Researcher: The most distinctive residue of this site on thioredoxin is the tryptophan just ahead of the active-site cysteines. I have a helical minibinder for that surface.

The target sequence is MVVKELTSKTDFDHAIQADKLVVIDFYATWCGPCRMISPYLEELSSDATLNEKGVLFYKVDVDKLADVAQEVGITAMPTFICYRKGKKVEELVGASKDRLKHMIEKNA

The starting binder is HEEEEEEEEEALLSEEEYRDFIRGSRRKARKLFRELKNGDDSSLREAIAWAQSQIRHVERLLEQNDDPDVREDLEEALSEFYFLIFLLEKKLAN

Co-folded model of the target and the binder:
Amino acid sequence: MVVKELTSKTDFDHAIQADKLVVIDFYATWCGPCRMISPYLEELSSDATLNEKGVLFYKVDVDKLADVAQEVGITAMPTFICYRKGKKVEELVGASKDRLKHMIEKNA
Amino acid sequence: HEEEEEEEEEALLSEEEYRDFIRGSRRKARKLFRELKNGDDSSLREAIAWAQSQIRHVERLLEQNDDPDVREDLEEALSEFYFLIFLLEKKLAN
Repeated sequence: MVVKELTSKTDFDHAIQADKLVVIDFYATWCGPCRMISPYLEELSSDATLNEKGVLFYKVDVDKLADVAQEVGITAMPTFICYRKGKKVEELVGASKDRLKHMIEKNA
Repeated sequence: HEEEEEEEEEALLSEEEYRDFIRGSRRKARKLFRELKNGDDSSLREAIAWAQSQIRHVERLLEQNDDPDVREDLEEALSEFYFLIFLLEKKLAN
């Protein structure tokens, strides 16, 4: 499994409807903390236990999908938001590896 | 009351002092965003410079602190300042 880029609002709206945990990374390419934690999110996306539980991993470039970032109402970057069935389950602000892993495992 | 403004700005912060700094900076960031929705380019550029200064301060603190709780708060604040710059830059581009 890999972290897949969402390239449209339609793709974003569809992705968050899944009946499994959906993790969205809101980032920008010029954001240092975003780049530093990105490899760790990729590592989590390949975790056998999380894959067995069906956890889906996506990312949104706020420069490319500013309308999605505005609609979601994020106020920090990176921001990770967990969805299930179109509803926000939990939100994490910042590039903390430990908090990110805990949030995903807790909700998976 | 102390009259040592220059020294106080460069002192190593205690855990409580850095938390007050972070809370104050986050509050100011929200205020700047609301006040600048009708702001001119000069005001937007000043806010960007302020946010960039906050990033430099937080990055320095991150280099100096190994406490996981301190680092988590600093990384959260850092994330907010980066997003504030994103919003201000977008508004300036309009």

Modeller: That is the target's Trp30, and the binder lays its fourth helix beside it. All structures and outcomes here come from computation, not experiment. Each mutant is compared with the baseline, the best design so far.

Researcher: Would E75F bind better or worse than the starting design?

Modeller: Worse, by prediction. The binder's Glu75 only grazes the target's Gly94, Ala95 and Ser96, and with phenylalanine no reliable pose emerges. A bulky ring may not suit this edge of the site.

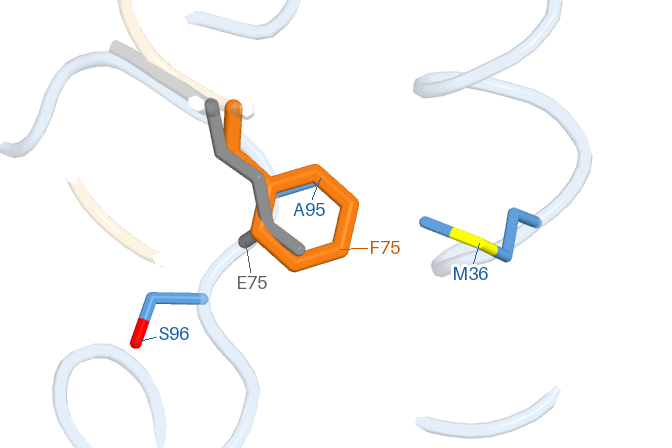
E75F near the target's Met36, Ala95 and Ser96, with the old side chain gray, the new one orange and target residues blue. Each close-up shows one of several predicted models, with close polar atoms joined by dashes; only those that persist from model to model count as bonds in the text.

Researcher: Does Y82K lose affinity?

Modeller: Yes, a loss is predicted. The binder's Tyr82 rests against the target's Trp30, Cys31 and Pro33, whereas the lysine mutant cannot be placed with confidence. That largely nonpolar patch probably prefers a ring to a flexible, charged chain.

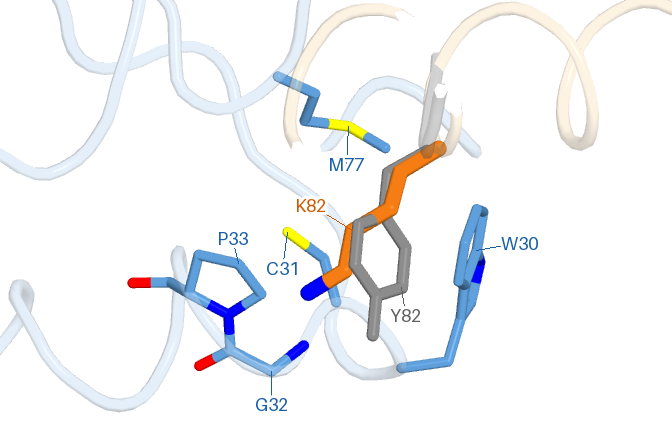
Y82K laid onto the earlier pose, by the target's Trp30, Cys31 and Pro33.

Researcher: What is the expected outcome of E75D?

Modeller: Likely comparable to the baseline, which stays. Aspartate keeps the charge but makes no lasting contact, suggesting that glutamate's light touch on the target contributes little.

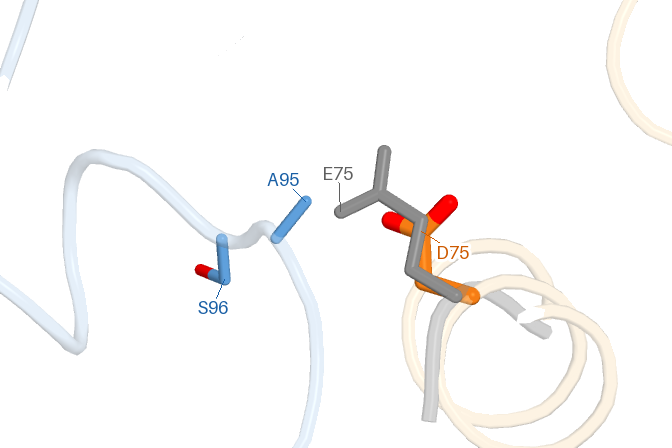
E75D near the target's Ala95 and Ser96.

Researcher: Does K90F outperform the baseline?

Modeller: No, predicted performance is on par, so it is not kept. The binder's Lys90 skims the target's Ala66, and phenylalanine merely skims Ala66 and Gln70. The binder's Ile85 gains contact with the target's Trp30, without evident benefit.

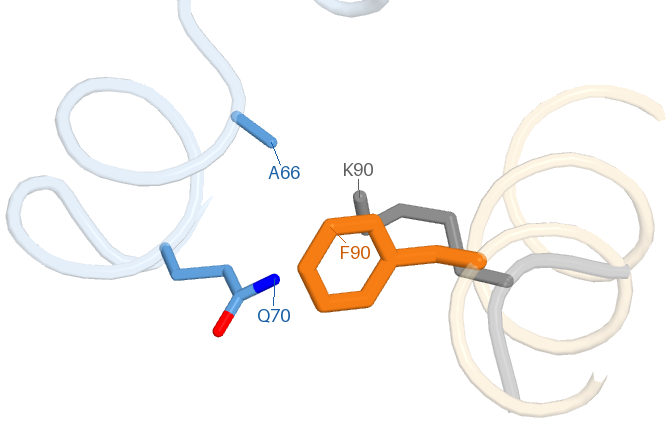
K90F beside the target's Ala66 and Gln70.

Researcher: How do E76I and F83W together affect binding strength?

Modeller: Computed strength increases, and this mutant becomes the baseline. At binder position 76, a salt bridge to the target's Arg99 gives way to nonpolar packing on Val93. At 83, phenylalanine lay along the target's Ile74 to Met77. Tryptophan covers Ile74 to Ala76, reaches Val62 and hydrogen-bonds to the backbone of Ile74, which phenylalanine's ring cannot do. Both changes look plausible, but neither can be credited separately.

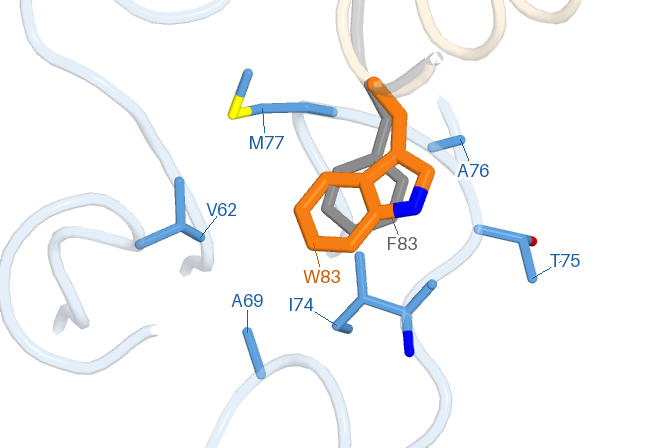
F83W among the target's Val62, Ile74, Thr75 and Ala76.

Researcher: After F86I, is binding tighter or looser?

Modeller: Tighter, the prediction says, so it is carried forward. The binder's Phe86 touched the target's Trp30, Val62 and Asp63, while isoleucine touches only Trp30, and the pose shifts. The binder's Glu72 trades the target's Arg99 for a hydrogen bond to the Ala95 backbone. The binder's Glu75 takes over from Leu78 against the target's Pro33, and the binder's Phe33 meets the target's Thr75. The smaller side chain may let the helix settle more comfortably.

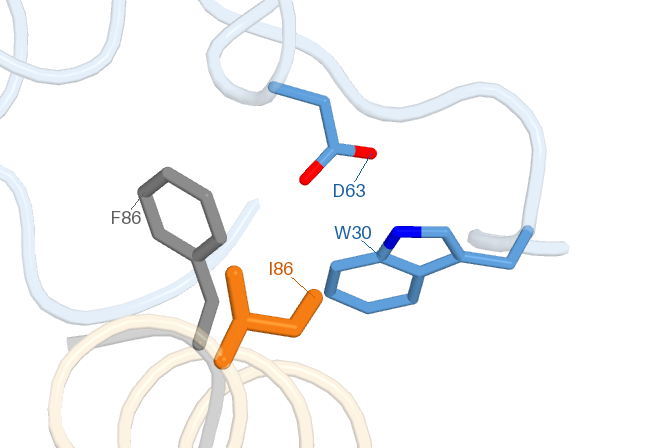
F86I by the target's Trp30 and Asp63, with the old binder laid onto the new pose.

Researcher: Would E80Y be better or worse than that baseline?

Modeller: Far worse, as modelled. The binder's Glu80 lies against the target's Thr75 and Ala76, and tyrosine leaves the pose uncertain. A wide, rigid ring may not fit so close to that loop.

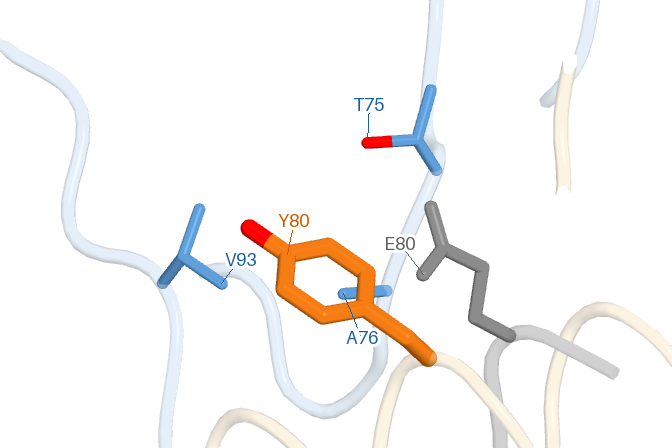
E80Y near the target's Thr75, Ala76 and Val93.

Researcher: Does S79L cost affinity?

Modeller: Yes, the predicted loss is large. The binder's Ser79 nestles against the target's Trp30 and Met77 and hydrogen-bonds to the Met77 backbone. Leucine yields no dependable pose, presumably because it lacks the hydroxyl and needs more room.

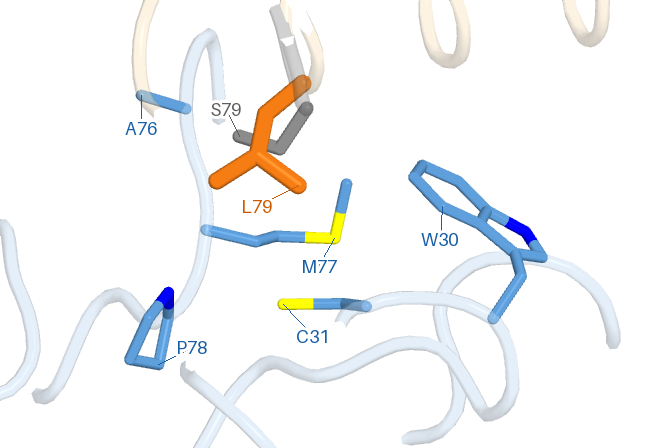
S79L among the target's Trp30, Ala76, Met77 and Pro78.

Researcher: What should I expect from F33W?

Modeller: Binding is likely to be severely impaired. The binder's Phe33, on its second helix, leans on the target's Thr75, and with tryptophan the complex is no longer confidently modelled. The larger ring could crowd the target or the binder's own helices.

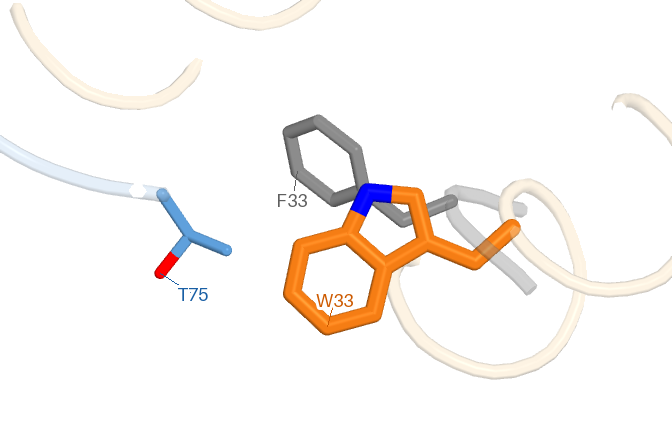
F33W laid onto the earlier pose, beside the target's Thr75.

Researcher: Does K90R beat the baseline?

Modeller: It does in the predictions, and it becomes the new baseline. Lysine only brushed the target's Asp63 and Ala66, whereas arginine forms a salt bridge with Asp63 and a hydrogen bond to its backbone. Its longer reach and branched, charged tip seem to suit that acid. The binder's Ile76 also picks up the target's Val93, and contact with the target's Trp30 passes from Ser79 to Trp83.

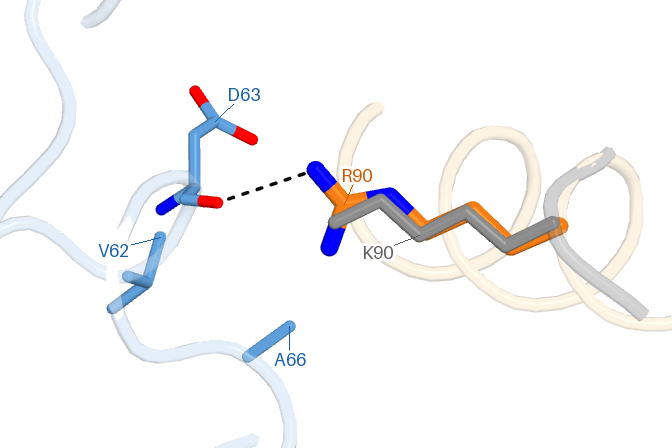
K90R beside the target's Val62, Asp63 and Ala66.

Researcher: What does E75P do to binding strength?

Modeller: Computed strength falls sharply. The binder's Glu75 now sits against the target's Pro33, and the replacement gives no trustworthy pose. Proline lacks the backbone NH that a helix needs, so it probably distorts the main binding helix.

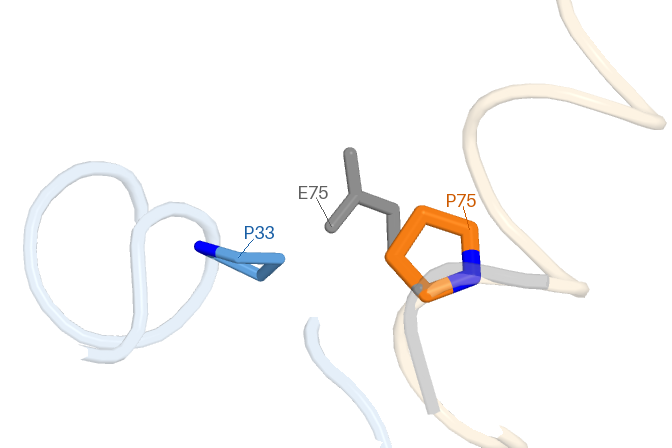
E75P laid onto the earlier pose, next to the target's Pro33.

Researcher: With E80D, does the binder hold on more or less tightly?

Modeller: Much less tightly, the modelling suggests. In this baseline the binder's Glu80 hydrogen-bonds to the target's Thr75 as well as lying against Thr75 and Ala76. Aspartate produces no settled pose. It has the same charge but may be too short to reach.

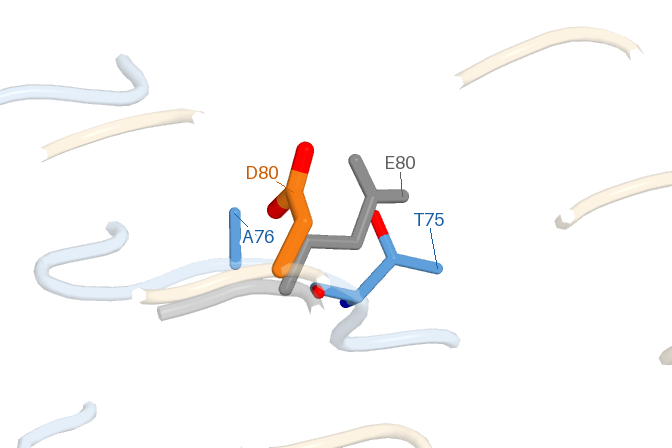
E80D laid onto the earlier pose, by the target's Thr75 and Ala76.

Researcher: And is E80L better or worse?

Modeller: Predicted binding is far worse. Leucine still touches the target's Thr75 and Ala76, but the hydrogen bond is gone. The binder's Ile76 also loses the target's Val93, and its Trp83 loses Trp30. A nonpolar side chain alone is apparently not enough here.

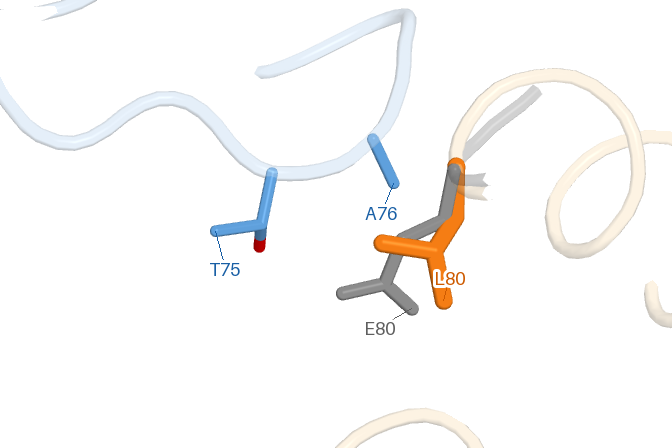
E80L against the target's Thr75 and Ala76.

Researcher: Does I76M give up affinity?

Modeller: Yes, a great deal, by computation. The binder's Ile76 fits against the target's Val93 and Gly94, while methionine leaves the binder's placement in doubt. A compact, branched shape may matter as much as nonpolar character.

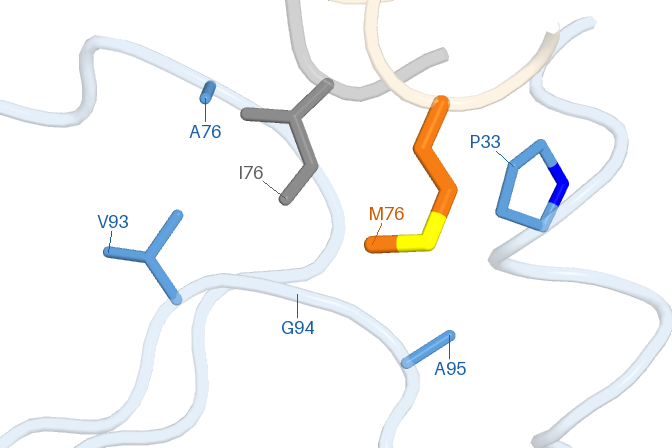
I76M near the target's Ala76, Val93 and Gly94.

Researcher: What is expected when F33Y accompanies I76M?

Modeller: Binding is likely far weaker than the baseline's. The binder's Phe33 has no steady target contact in this baseline, Ile76 has Val93 and Gly94, and the mutant has no convincing pose. I76M already fares this badly alone, so we learn only that the tyrosine does not rescue it.

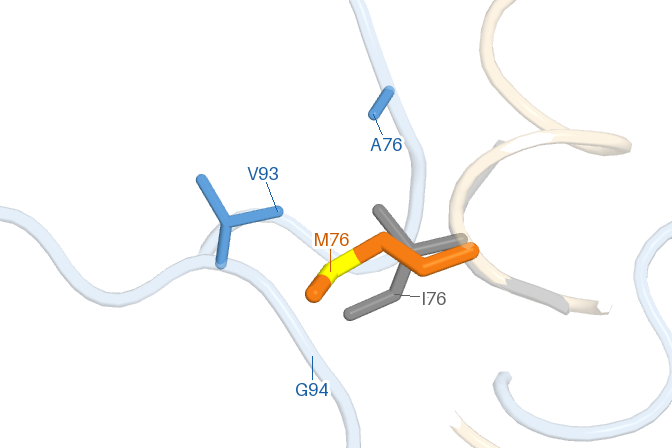
I76M in the double mutant, laid onto the earlier pose near the target's Ala76, Val93 and Gly94.

Researcher: Does E80M outperform the baseline?

Modeller: Yes, by a wide predicted margin, and it takes over as the baseline. Methionine keeps the packing on the target's Thr75 and Ala76 without glutamate's hydrogen bond. The binder's Arg26 now meets the target's Glu91 and Val93, although its Arg23 comes near the like-charged Arg99. The binder's Arg90 loses its hydrogen bond to the Asp63 backbone, and Ile76 and Trp83 lose the same contacts as with leucine, so those shared losses cannot explain the difference. Perhaps a long, unbranched chain like that of glutamate or methionine is what fits, with methionine also avoiding a charge at the interface.

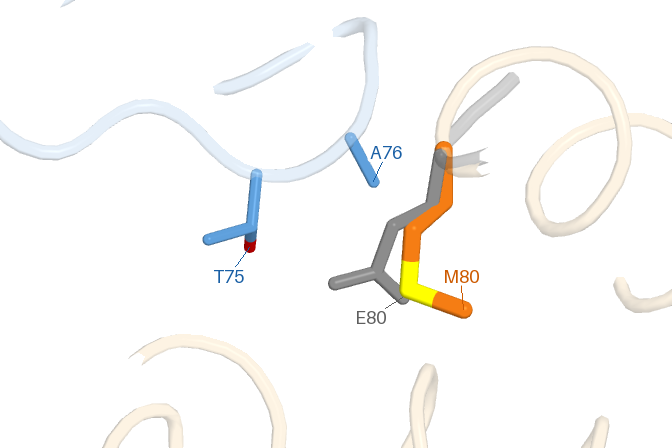
E80M against the target's Thr75 and Ala76.

Researcher: How does D20E affect binding strength?

Modeller: Predicted strength decreases. Neither acid at this position on the binder's first helix makes steady target contact. However, the binder's Arg26 loses the target's Glu91 and Val93, and Arg23 moves away from Arg99. The effect seems indirect, and the contacts do not show how it arises.

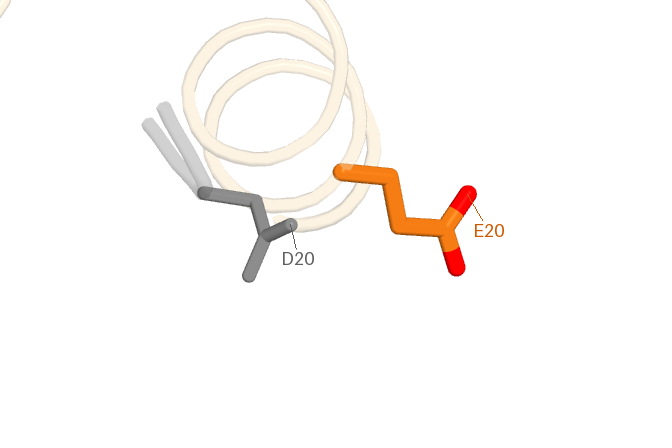
D20E, with the old binder laid onto the new pose and no target residue close enough to draw.

Researcher: After F21Y, is binding tighter or looser?

Modeller: Apparently neither; modelled binding is about the same, and the baseline stands. Neither ring at this first-helix position engages the target steadily, so the added hydroxyl probably has little to act on.

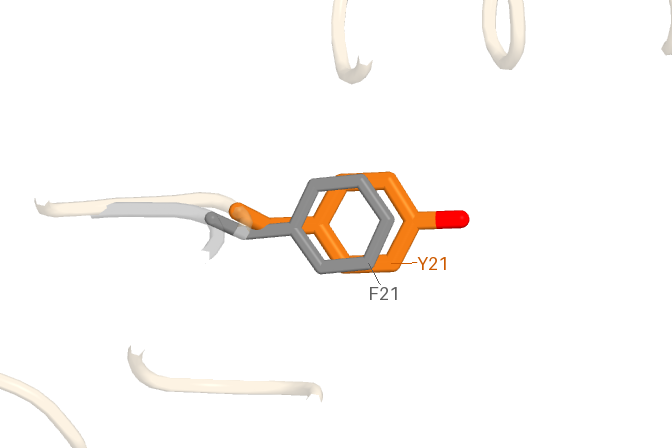
F21Y, with no target residue close enough to draw.

Researcher: Which design is best overall?

Modeller: The one carrying E76I, E80M, F83W, F86I and K90R. It is predicted to bind far better than the start, with a confidently modelled interface.

Its sequence is HEEEEEEEEEALLSEEEYRDFIRGSRRKARKLFRELKNGDDSSLREAIAWAQSQIRHVERLLEQNDDPDVREDLEIALSMFYWLIILLERKLAN

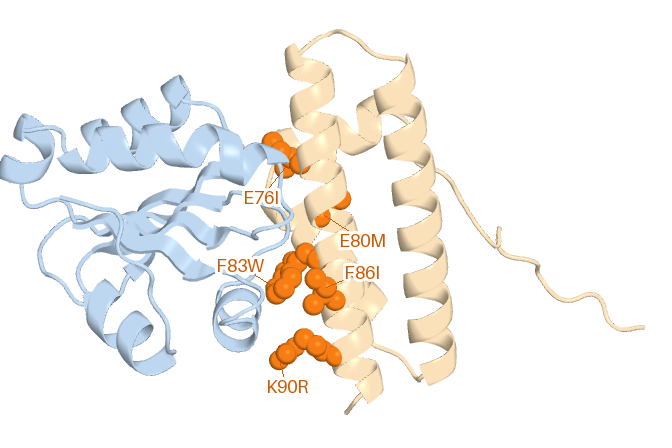
The final complex, with the target pale blue, the binder pale orange and side chains that differ from the start as orange spheres.

Researcher: So what does this target want from a binder?

Modeller: The predictions favor an unbroken helix presenting closely fitted, mostly nonpolar side chains. At binder position 79 they favor a small serine that bonds to the target's Met77 backbone, and at 80 a flexible methionine over Thr75 and Ala76. Beside the target's Trp30, they favor tyrosine at 82 and isoleucine at 86. Ile76 and Trp83 are favored as a pair, the first ending up against the target's Pro33 and Gly94, the second lying between Val62 and Met77 and bonding to the Ile74 backbone.

At the rim, arginine is preferred at binder position 90, though in the final model it rests on the target's Ala66 without the Asp63 salt bridge. The second helix adds Phe33 against the target's Thr75, and Arg26 and Arg30 against Glu91, although those arginines were never varied.

The predictions disfavor phenylalanine or proline at binder position 75, methionine at 76, leucine at 79, lysine at 82 and tryptophan at 33. At 80 they disfavor the short, branched and aromatic side chains tried. They also caution that a conservative replacement away from the target, such as D20E, can still weaken the modelled interface.